# A nanobody against a Sphingobacterium tail fiber domain-containing protein

The binder covers a helical face of the target, where charged side chains mix with alanines and leucines, and reaches a nearby loop. The target is a tail fiber domain-containing protein from Sphingobacterium, possibly just one domain of it. All structures and binding outcomes here are computed, and none is measured.

Target: MTIKSIVIIGAIMGFAHTANAQQIEEKELKVNVQTISQPFAVLNSLEPVTFNFNTEKYKAFELPKSKQYGFTTANASPEVITKQAKIYKTGKNATKAFQYDEVNNENLIPVLVAAIKEQKAEIEALRKELENLKKTAE

Starting nanobody: EVQLQESGGGLVQAGGSLRLSCAASGSNFKLIVAGWYRQAPGKQREVVAVITLRGRAFYVDSVKGRFTISRDNAKNTVYLQMNSLKPEDTAVYYCNVYVLSGGLLEEWGKGTLVTVSS

A model of the two together, with the target as the first chain:
């Protein structure tokens, strides 16, 4: 039996799993739902940068050698920071861990959406106020 | 649904002061742009002052230096401090807000009467 047989079994199990899945209402799954009130405070804490990993000092970490696009973390809002932990080999059957902070892109996406919606709303509101002003000044 | 409650109007002598308030209430909204308009008898409604989300204010020339618009985002309230009032300021004053609640909504207050006697 080959890899193709595993894929067929996986599809059948996926169908059966869906037929037995419990539906949980969002209202019951998510609690303390609040809008993101200050998206620009979060975004303004971010410093977009390019950088290179110090692969000369940390050869064992197998980090990318290419230029990276990211953020500094020193002033970043803690709600978008995540700690990464990775392992590397130090010898036969031996490993160690290293860790560093980075901006969590998944957590940043809702903040970006909130900021875009807020900025669009302000532009449209000011455009409508200009129209109101033109009618009054007539 | 966002509801506006205006207060602070009334009768005042020329040279006096009044402070108008407009409190917005509801769920899941953000007050984006707010302003005060006024309508004197027999005249069209005119802008008095507008304040942006970040607190920048704009005024019609006739009230510059006398009126100050401000906002308290924690209370969702917009204020108009009116100093050195003149009989020409007599009007019904209306709060106008743009709120983000899913989409952008415009709301108007019912108006509050300001009468400045000489």
């Amino acid at each position: 039996m080959t890899i193709k047989s595993i894929v067929i079994i996986g599809a059948i199990m996926g169908f059966a799993h869906t037929a037995n899945a419990q539906q949980i209402e969002e209202k019951e799954l998510k609690v303390n739902v609040q809008t993101i009130s200050q998206p620009f405070a979060v975004l303004n804490s971010l410093e977009p940068v390019t950088f290179n990993f110090n692969t000369e000092k940390y050869k064992a970490f197998e980090l990318p050698k290419s230029k990276q696009y990211g953020f500094t973390t020193a002033n970043a809002s803690p709600e978008v920071i995540t700690k990464q932990a990775k392992i590397y080999k130090t010898g036969k059957n031996a490993t160690k861990a290293f860790q560093y902070d980075e901006v969590n892109n998944e957590n940043l996406i809702p903040v970006l959406v909130a900021a875009i919606k807020e900025q669009k709303a302000e532009i449209e509101a000011l455009r409508k106020e200009l129209e109101n002003l033109k009618k009054t000044a007539e | 649904e966002v509801q506006l409650q205006e207060s602070g109007g009334g009768l005042v002598q020329a040279g006096g002061s009044l402070r108008l308030s407009c409190a917005a209430s509801g769920s899941n909204f953000k007050l984006i742009v707010a302003g005060w308009y006024r309508q004197a008898p027999g005249k069209q409604r005119e802008v008095v002052a507008v304040i942006t989300l970040r607190g920048r204010a704009f005024y019609v020339d006739s009230v510059k230096g006398r009126f100050t618009i401000s906002r308290d985002n924690a209370k969702n309230t917009v204020y108009l401090q009116m100093n050195s009032l003149k009989p020409e300021d007599t009007a019904v004053y209306y709060c106008n807000v743009y709120v983000l609640s899913g989409g952008l909504l415009e709301e108007w207050g019912k108006g509050t009467l300001v009468t400045v006697s000489s």

Numbering is sequential along each chain, not by an antibody scheme. The helical face includes target K117 to L133, and the loop includes target T35 and S37. Substitutions always refer to the binder.

Variant 1. V33->M/L104->W enlarges a CDR1 valine lying against target A125 and L126, and a CDR3 leucine touching target A121, E124 and A125. Probably, the pair leaves the binder holding the target less tightly than the starting design does. No reliable pose emerges. Either larger side chain may be too bulky for its place on the helix.

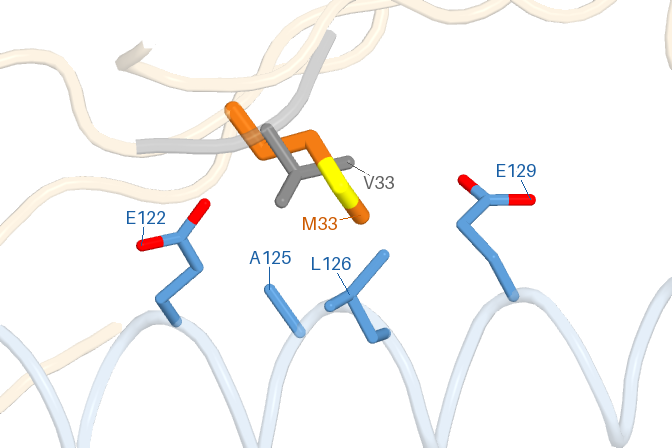
V33->M beside target E122, A125, L126 and E129, with the old side chain gray, the new one orange and target residues blue. Each close-up shows one of several predicted models, with close polar atoms joined by dashes; a bond that most other predictions lack is treated as absent in the text.

Variant 2. Y98->I/L104->T changes the same leucine and a CDR3 tyrosine resting on target A125, K128 and E129. Predicted binding by this variant trails that of the starting design. Its placement is uncertain. Both replacements are shorter and branch near the backbone, so they may cover the helix poorly.

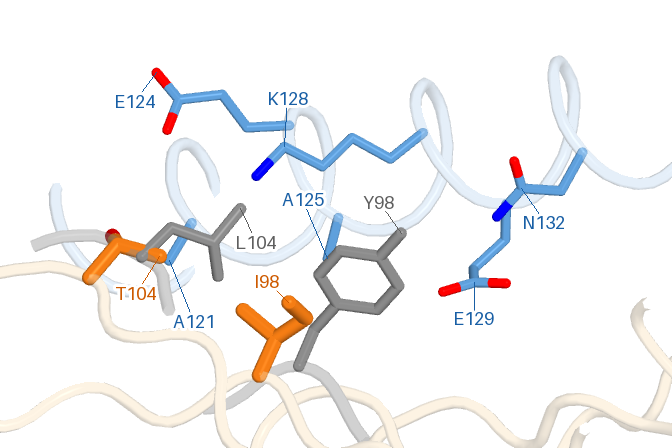
Y98->I/L104->T with target A121, E124, A125, K128, E129 and N132.

Variant 3. Y98->H alone alters the ring that meets target A125, K128 and E129. Its predicted effect on binding is positive, and it is carried forward. H98 stays against target A125 and hydrogen-bonds to target E129. Binder Y37 now leans on that glutamate too, and binder E106 forms a salt bridge with target K128, although it also nears the like-charged E129. The smaller polar ring may suit this charged patch while letting its neighbors approach.

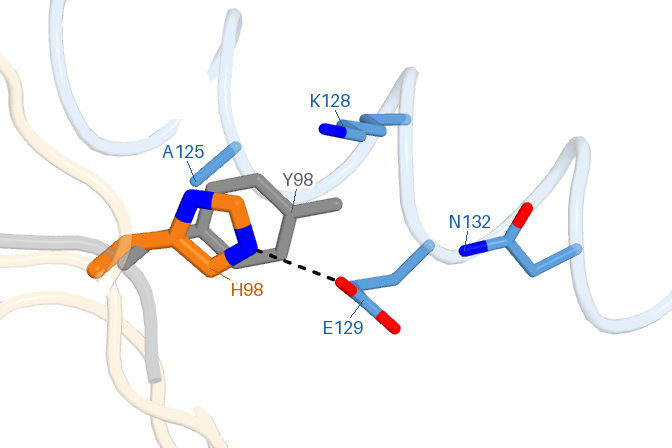
Y98->H with target A125, K128, E129 and N132.

Variant 4. I32->L/G102->F changes a CDR1 isoleucine touching target A121 and E122, and a CDR3 glycine with no lasting contact. Carrying both, the nanobody is probably a stronger binder than the best design so far, and both are kept. L32 retains the same partners, while F102 reaches target V33 and T35. Binder N28 gains contact with target Q34 and a hydrogen bond to the target T35 backbone, though binder L53 leaves target E118 and binder L100 leaves target A121. A firmer hold on the loop is a plausible reason, but neither substitution is tested alone.

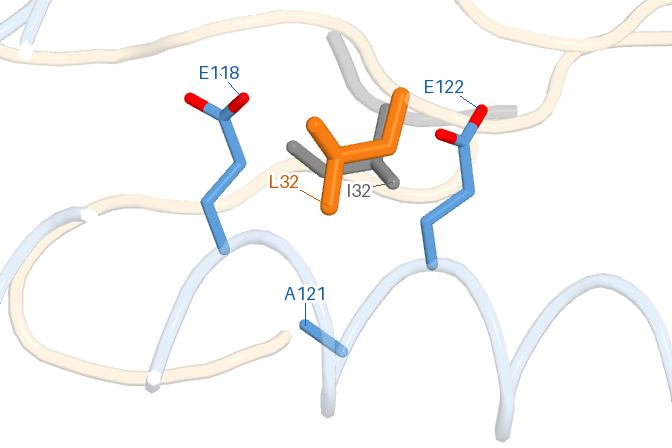
I32->L with target E118, A121 and E122.

Variant 5. S101->G removes a CDR3 side chain that only grazes target T35. The binder is predicted to hold the target about as tightly as before, and the change is not kept. Glycine makes similarly faint contact, so the serine hydroxyl seems to add little.

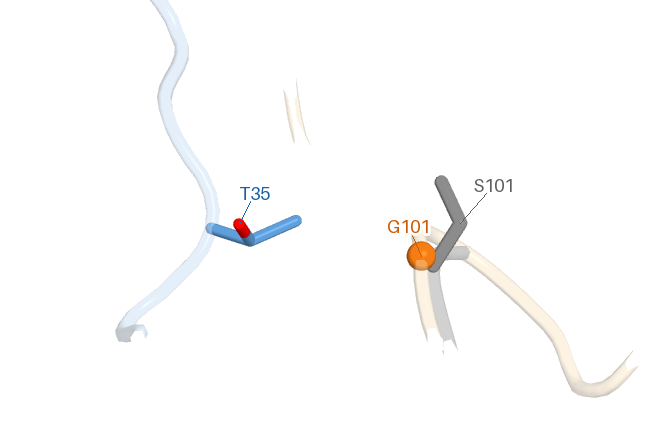
S101->G beside target T35.

Variant 6. A57->G/S101->G/L104->F/L105->T combines the same serine change with substitutions at L104, which touches target A121, and at A57 (CDR2) and L105 (CDR3), which have no stable contacts. Modelled binding surpasses that of the best design so far, and all four are carried forward. F104 still covers target A121, G101 skims target T35, and G57 and T105 remain out of steady contact. Binder V33 gains a backbone hydrogen bond to target E122 and binder L53 returns to target E118, while binder H98 lies less closely against target E129. The binder may sit better on the helix, but no single substitution can be credited.

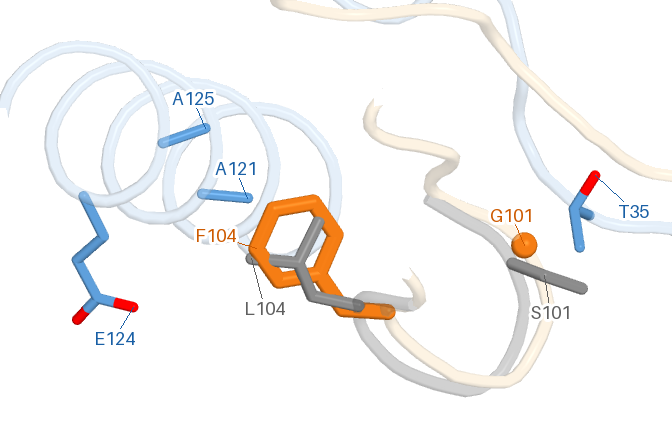
L104->F and S101->G with target T35, A121, E124 and A125.

Variant 7. N28->V/V33->I/Y59->A/N96->S touches both parts of the site. In CDR1, N28 hydrogen-bonds to target T35, and V33 nestles among target E122, A125, L126 and E129. Y59 (CDR2) and N96 (CDR3) only brush target L133 and E129, respectively. The computed effect on binding is strongly negative, with no dependable pose. Valine cannot make asparagine's side-chain hydrogen bonds, and isoleucine may crowd position 33, though the causes cannot be separated.

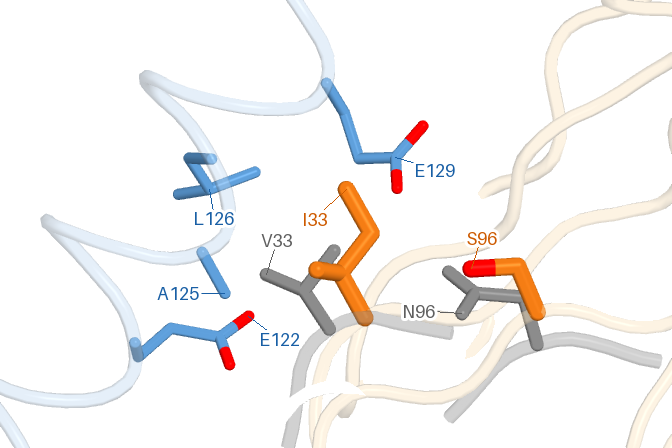
V33->I and N96->S with target E122, A125, L126 and E129.

Variant 8. V50->I/N96->D/H98->Y/L100->K changes V50 in CDR2, which meets target E129 and L133, and N96 and H98, which lie near and hydrogen-bond to target E129, respectively. L100 in CDR3 rests on target E118. With these substitutions, the nanobody is probably a weaker binder than the best design so far. I50 adds target L130, and Y98 keeps a hydrogen bond to target E129. However, D96 puts a negative charge beside that glutamate, and K100 leaves target E118 and just reaches target K117. Charge repulsion, lost contact and the reversal of variant 3 may all contribute.

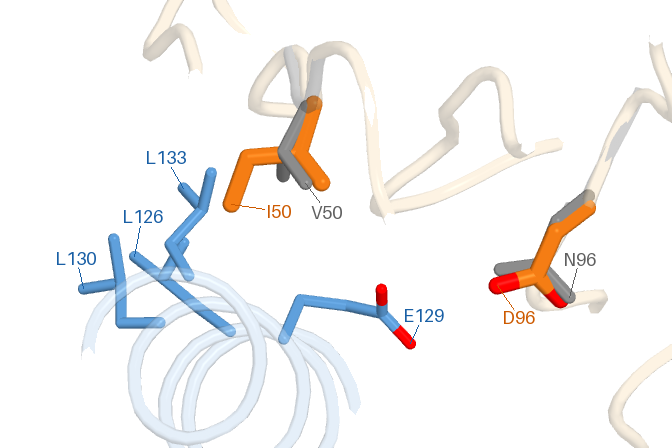
V50->I and N96->D with target L126, E129, L130 and L133.

Variant 9. V33->K/Y59->R/L100->Q/F104->I replaces the valine seated on the helix, the tyrosine at the edge of target L133, and the residues covering target E118 and A121. Probably, this set leaves the binder holding the target far less tightly. The model cannot place it with confidence. Despite the nearby glutamates, a long charged lysine may fit badly against target A125 and L126, and the other substitutions could add to the loss.

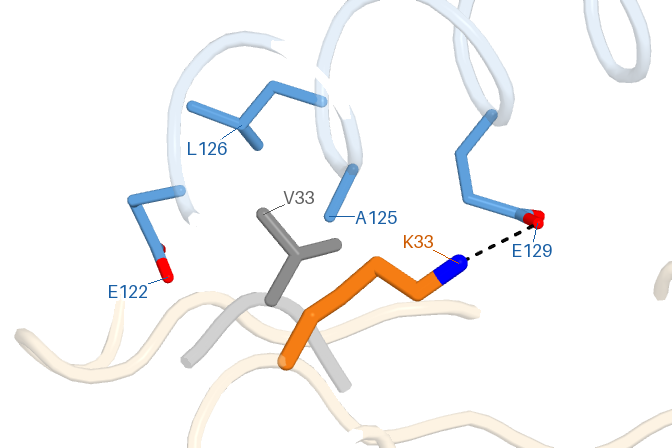
V33->K with target E122, A125, L126 and E129.

Variant 10. N28->F/L32->T/N96->Q/E106->K alters N28 at target Q34 and T35, L32 at target A121 and E122, N96 near target E129, and E106, the salt-bridge partner of target K128. Predicted binding falls far behind that of the best design so far, and no trustworthy pose is found. Phenylalanine lacks asparagine's hydrogen-bonding group, and K106 would face another lysine, either of which could hurt.

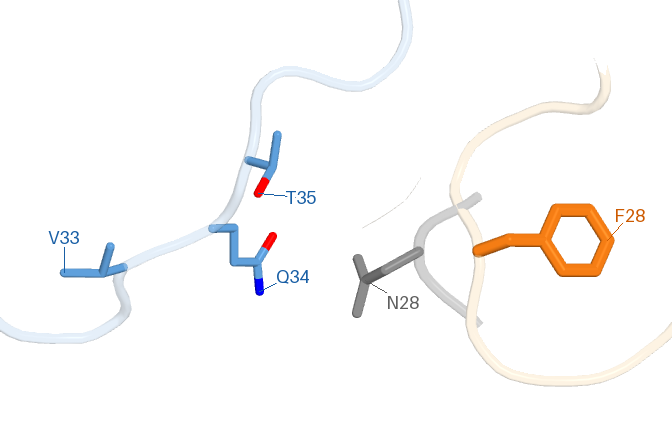
N28->F with target V33, Q34 and T35.

Variant 11. Y59->F removes the hydroxyl from a ring in marginal contact with target L133. The expected effect on binding is neutral, and Y59 stays. Phenylalanine is just as peripheral, suggesting that the hydroxyl matters little.

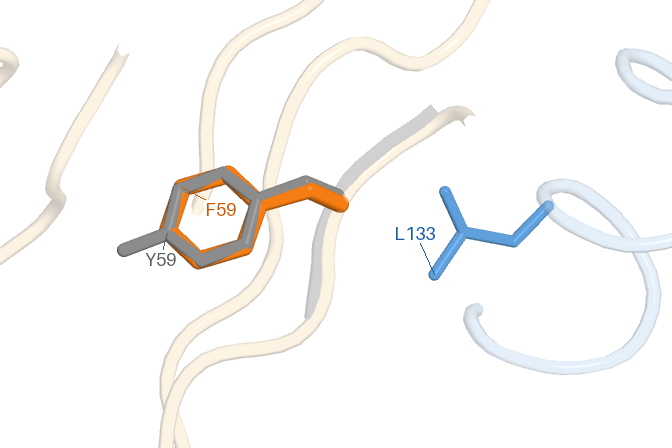
Y59->F beside target L133.

Variant 12. L100->I reshapes the side chain resting on target E118. Carrying it, the nanobody probably binds about as well as the best design so far, so L100 stays. I100 touches target K117 as well as E118, but binder L53 loses target E118. The gain and loss may offset each other.

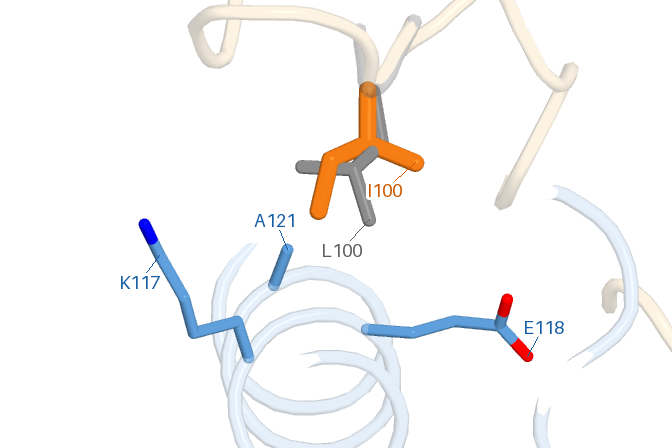
L100->I with target K117, E118 and A121.

Variant 13. Y59->F/L100->V/F102->W/F104->L changes the residues near target L133, on target E118, along target V33, Q34 and T35, and over target A121, respectively. The binder is predicted to hold the target less tightly. F59, W102 and L104 keep their predecessors' partners, but V100 has no steady contact. Binder L53 also leaves target E118, and binder K30 loses its hydrogen bond to the target S37 backbone. Valine may be too short, loosening this end of the interface, though it is not tested alone.

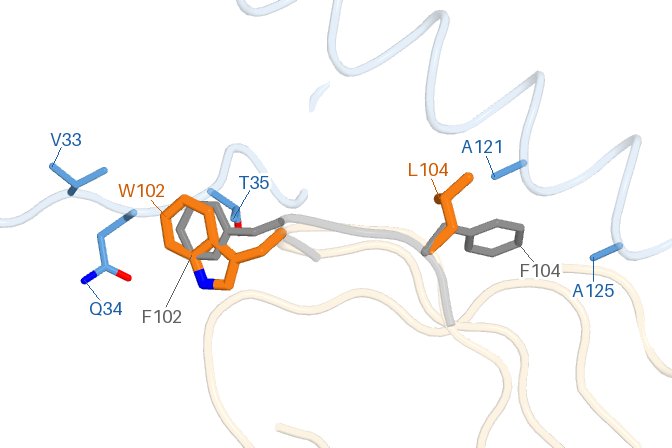
F102->W and F104->L with target V33, Q34, T35, A121 and A125.

Variant 14. L32->K/T52->Y/H98->N/F102->Q replaces L32 on target A121 and E122, CDR2's T52 on target L126, H98 on target A125 and E129, and F102 on the target loop. Computed binding trails that of the best design so far by a wide margin, with no well-defined pose. Trading nonpolar surface for polar groups while adding bulk at position 52 could disturb several contacts at once.

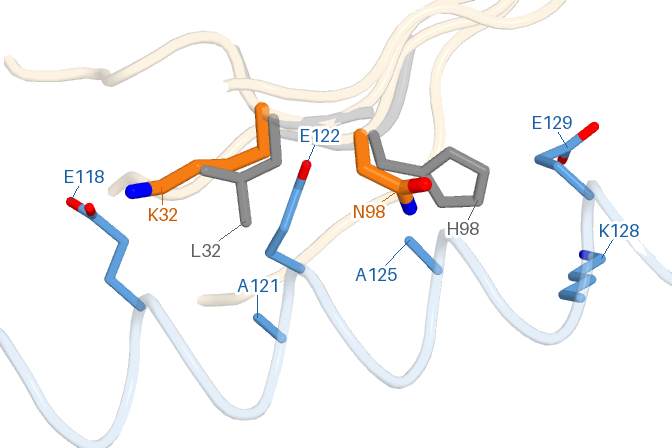
H98->N and L32->K, overlaid on the earlier design's pose, with target E118, A121, E122, A125, K128 and E129.

Variant 15. V33->R/V50->I enlarges the valine among target E122, A125, L126 and E129, and the valine against target E129 and L133. The predicted effect on binding is strongly negative, and the binder's position is unresolved. Since variant 8 accommodates I50 in a defined pose, arginine crowding position 33 is the likelier cause.

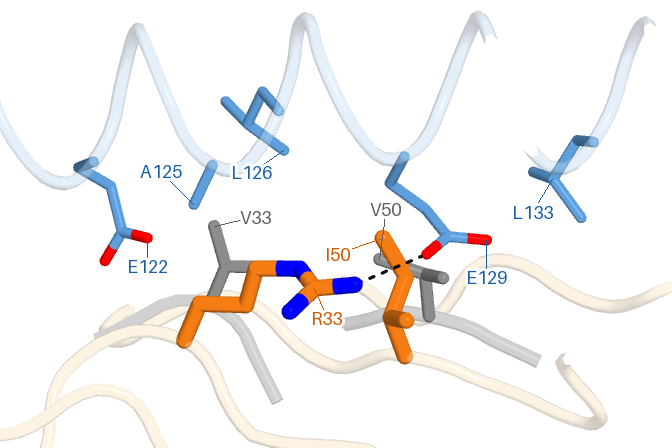
V33->R/V50->I with target E122, A125, L126, E129 and L133.

The best design overall is variant 6, carrying I32->L/A57->G/Y98->H/S101->G/G102->F/L104->F/L105->T. It is predicted to bind far better than the start, with moderate confidence in the modelled interface.

Final nanobody: EVQLQESGGGLVQAGGSLRLSCAASGSNFKLLVAGWYRQAPGKQREVVAVITLRGRGFYVDSVKGRFTISRDNAKNTVYLQMNSLKPEDTAVYYCNVHVLGFGFTEEWGKGTLVTVSS

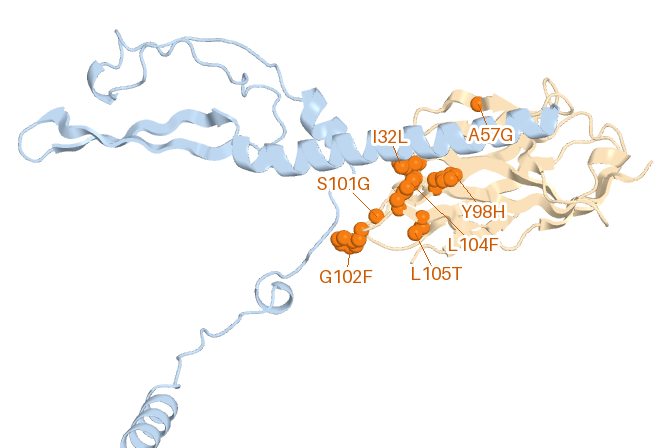
The final complex, with the target pale blue, the binder pale orange and side chains that differ from the start as orange spheres.

On the target helix, the predictions favor compact nonpolar side chains: binder V33 against target A125 and L126, and binder L32 against target A121 and E122. Binder F104 covers target A121, and leucine or isoleucine serves at binder position 100 beside target E118. Binder V47, V50, F58 and V60 extend the cover toward target L130, L133 and T136.

The charged residues call for well-placed polar partners. Histidine is favored over tyrosine at binder position 98, where it joins binder Y37 in hydrogen-bonding to target E129. Binder K30 pairs with target E118, and binder E106 with target K128. On the target loop, the predictions favor hydrogen bonds from binder N28 and an aromatic ring at binder position 102, while binder positions 59 and 101 tolerate small changes.

The predictions argue against enlarging binder V33, making binder N28 nonpolar, shortening binder L100, adding an acid beside target E129 or facing target K128 with a lysine. These cautions all come from combined substitutions, so each remains an inference.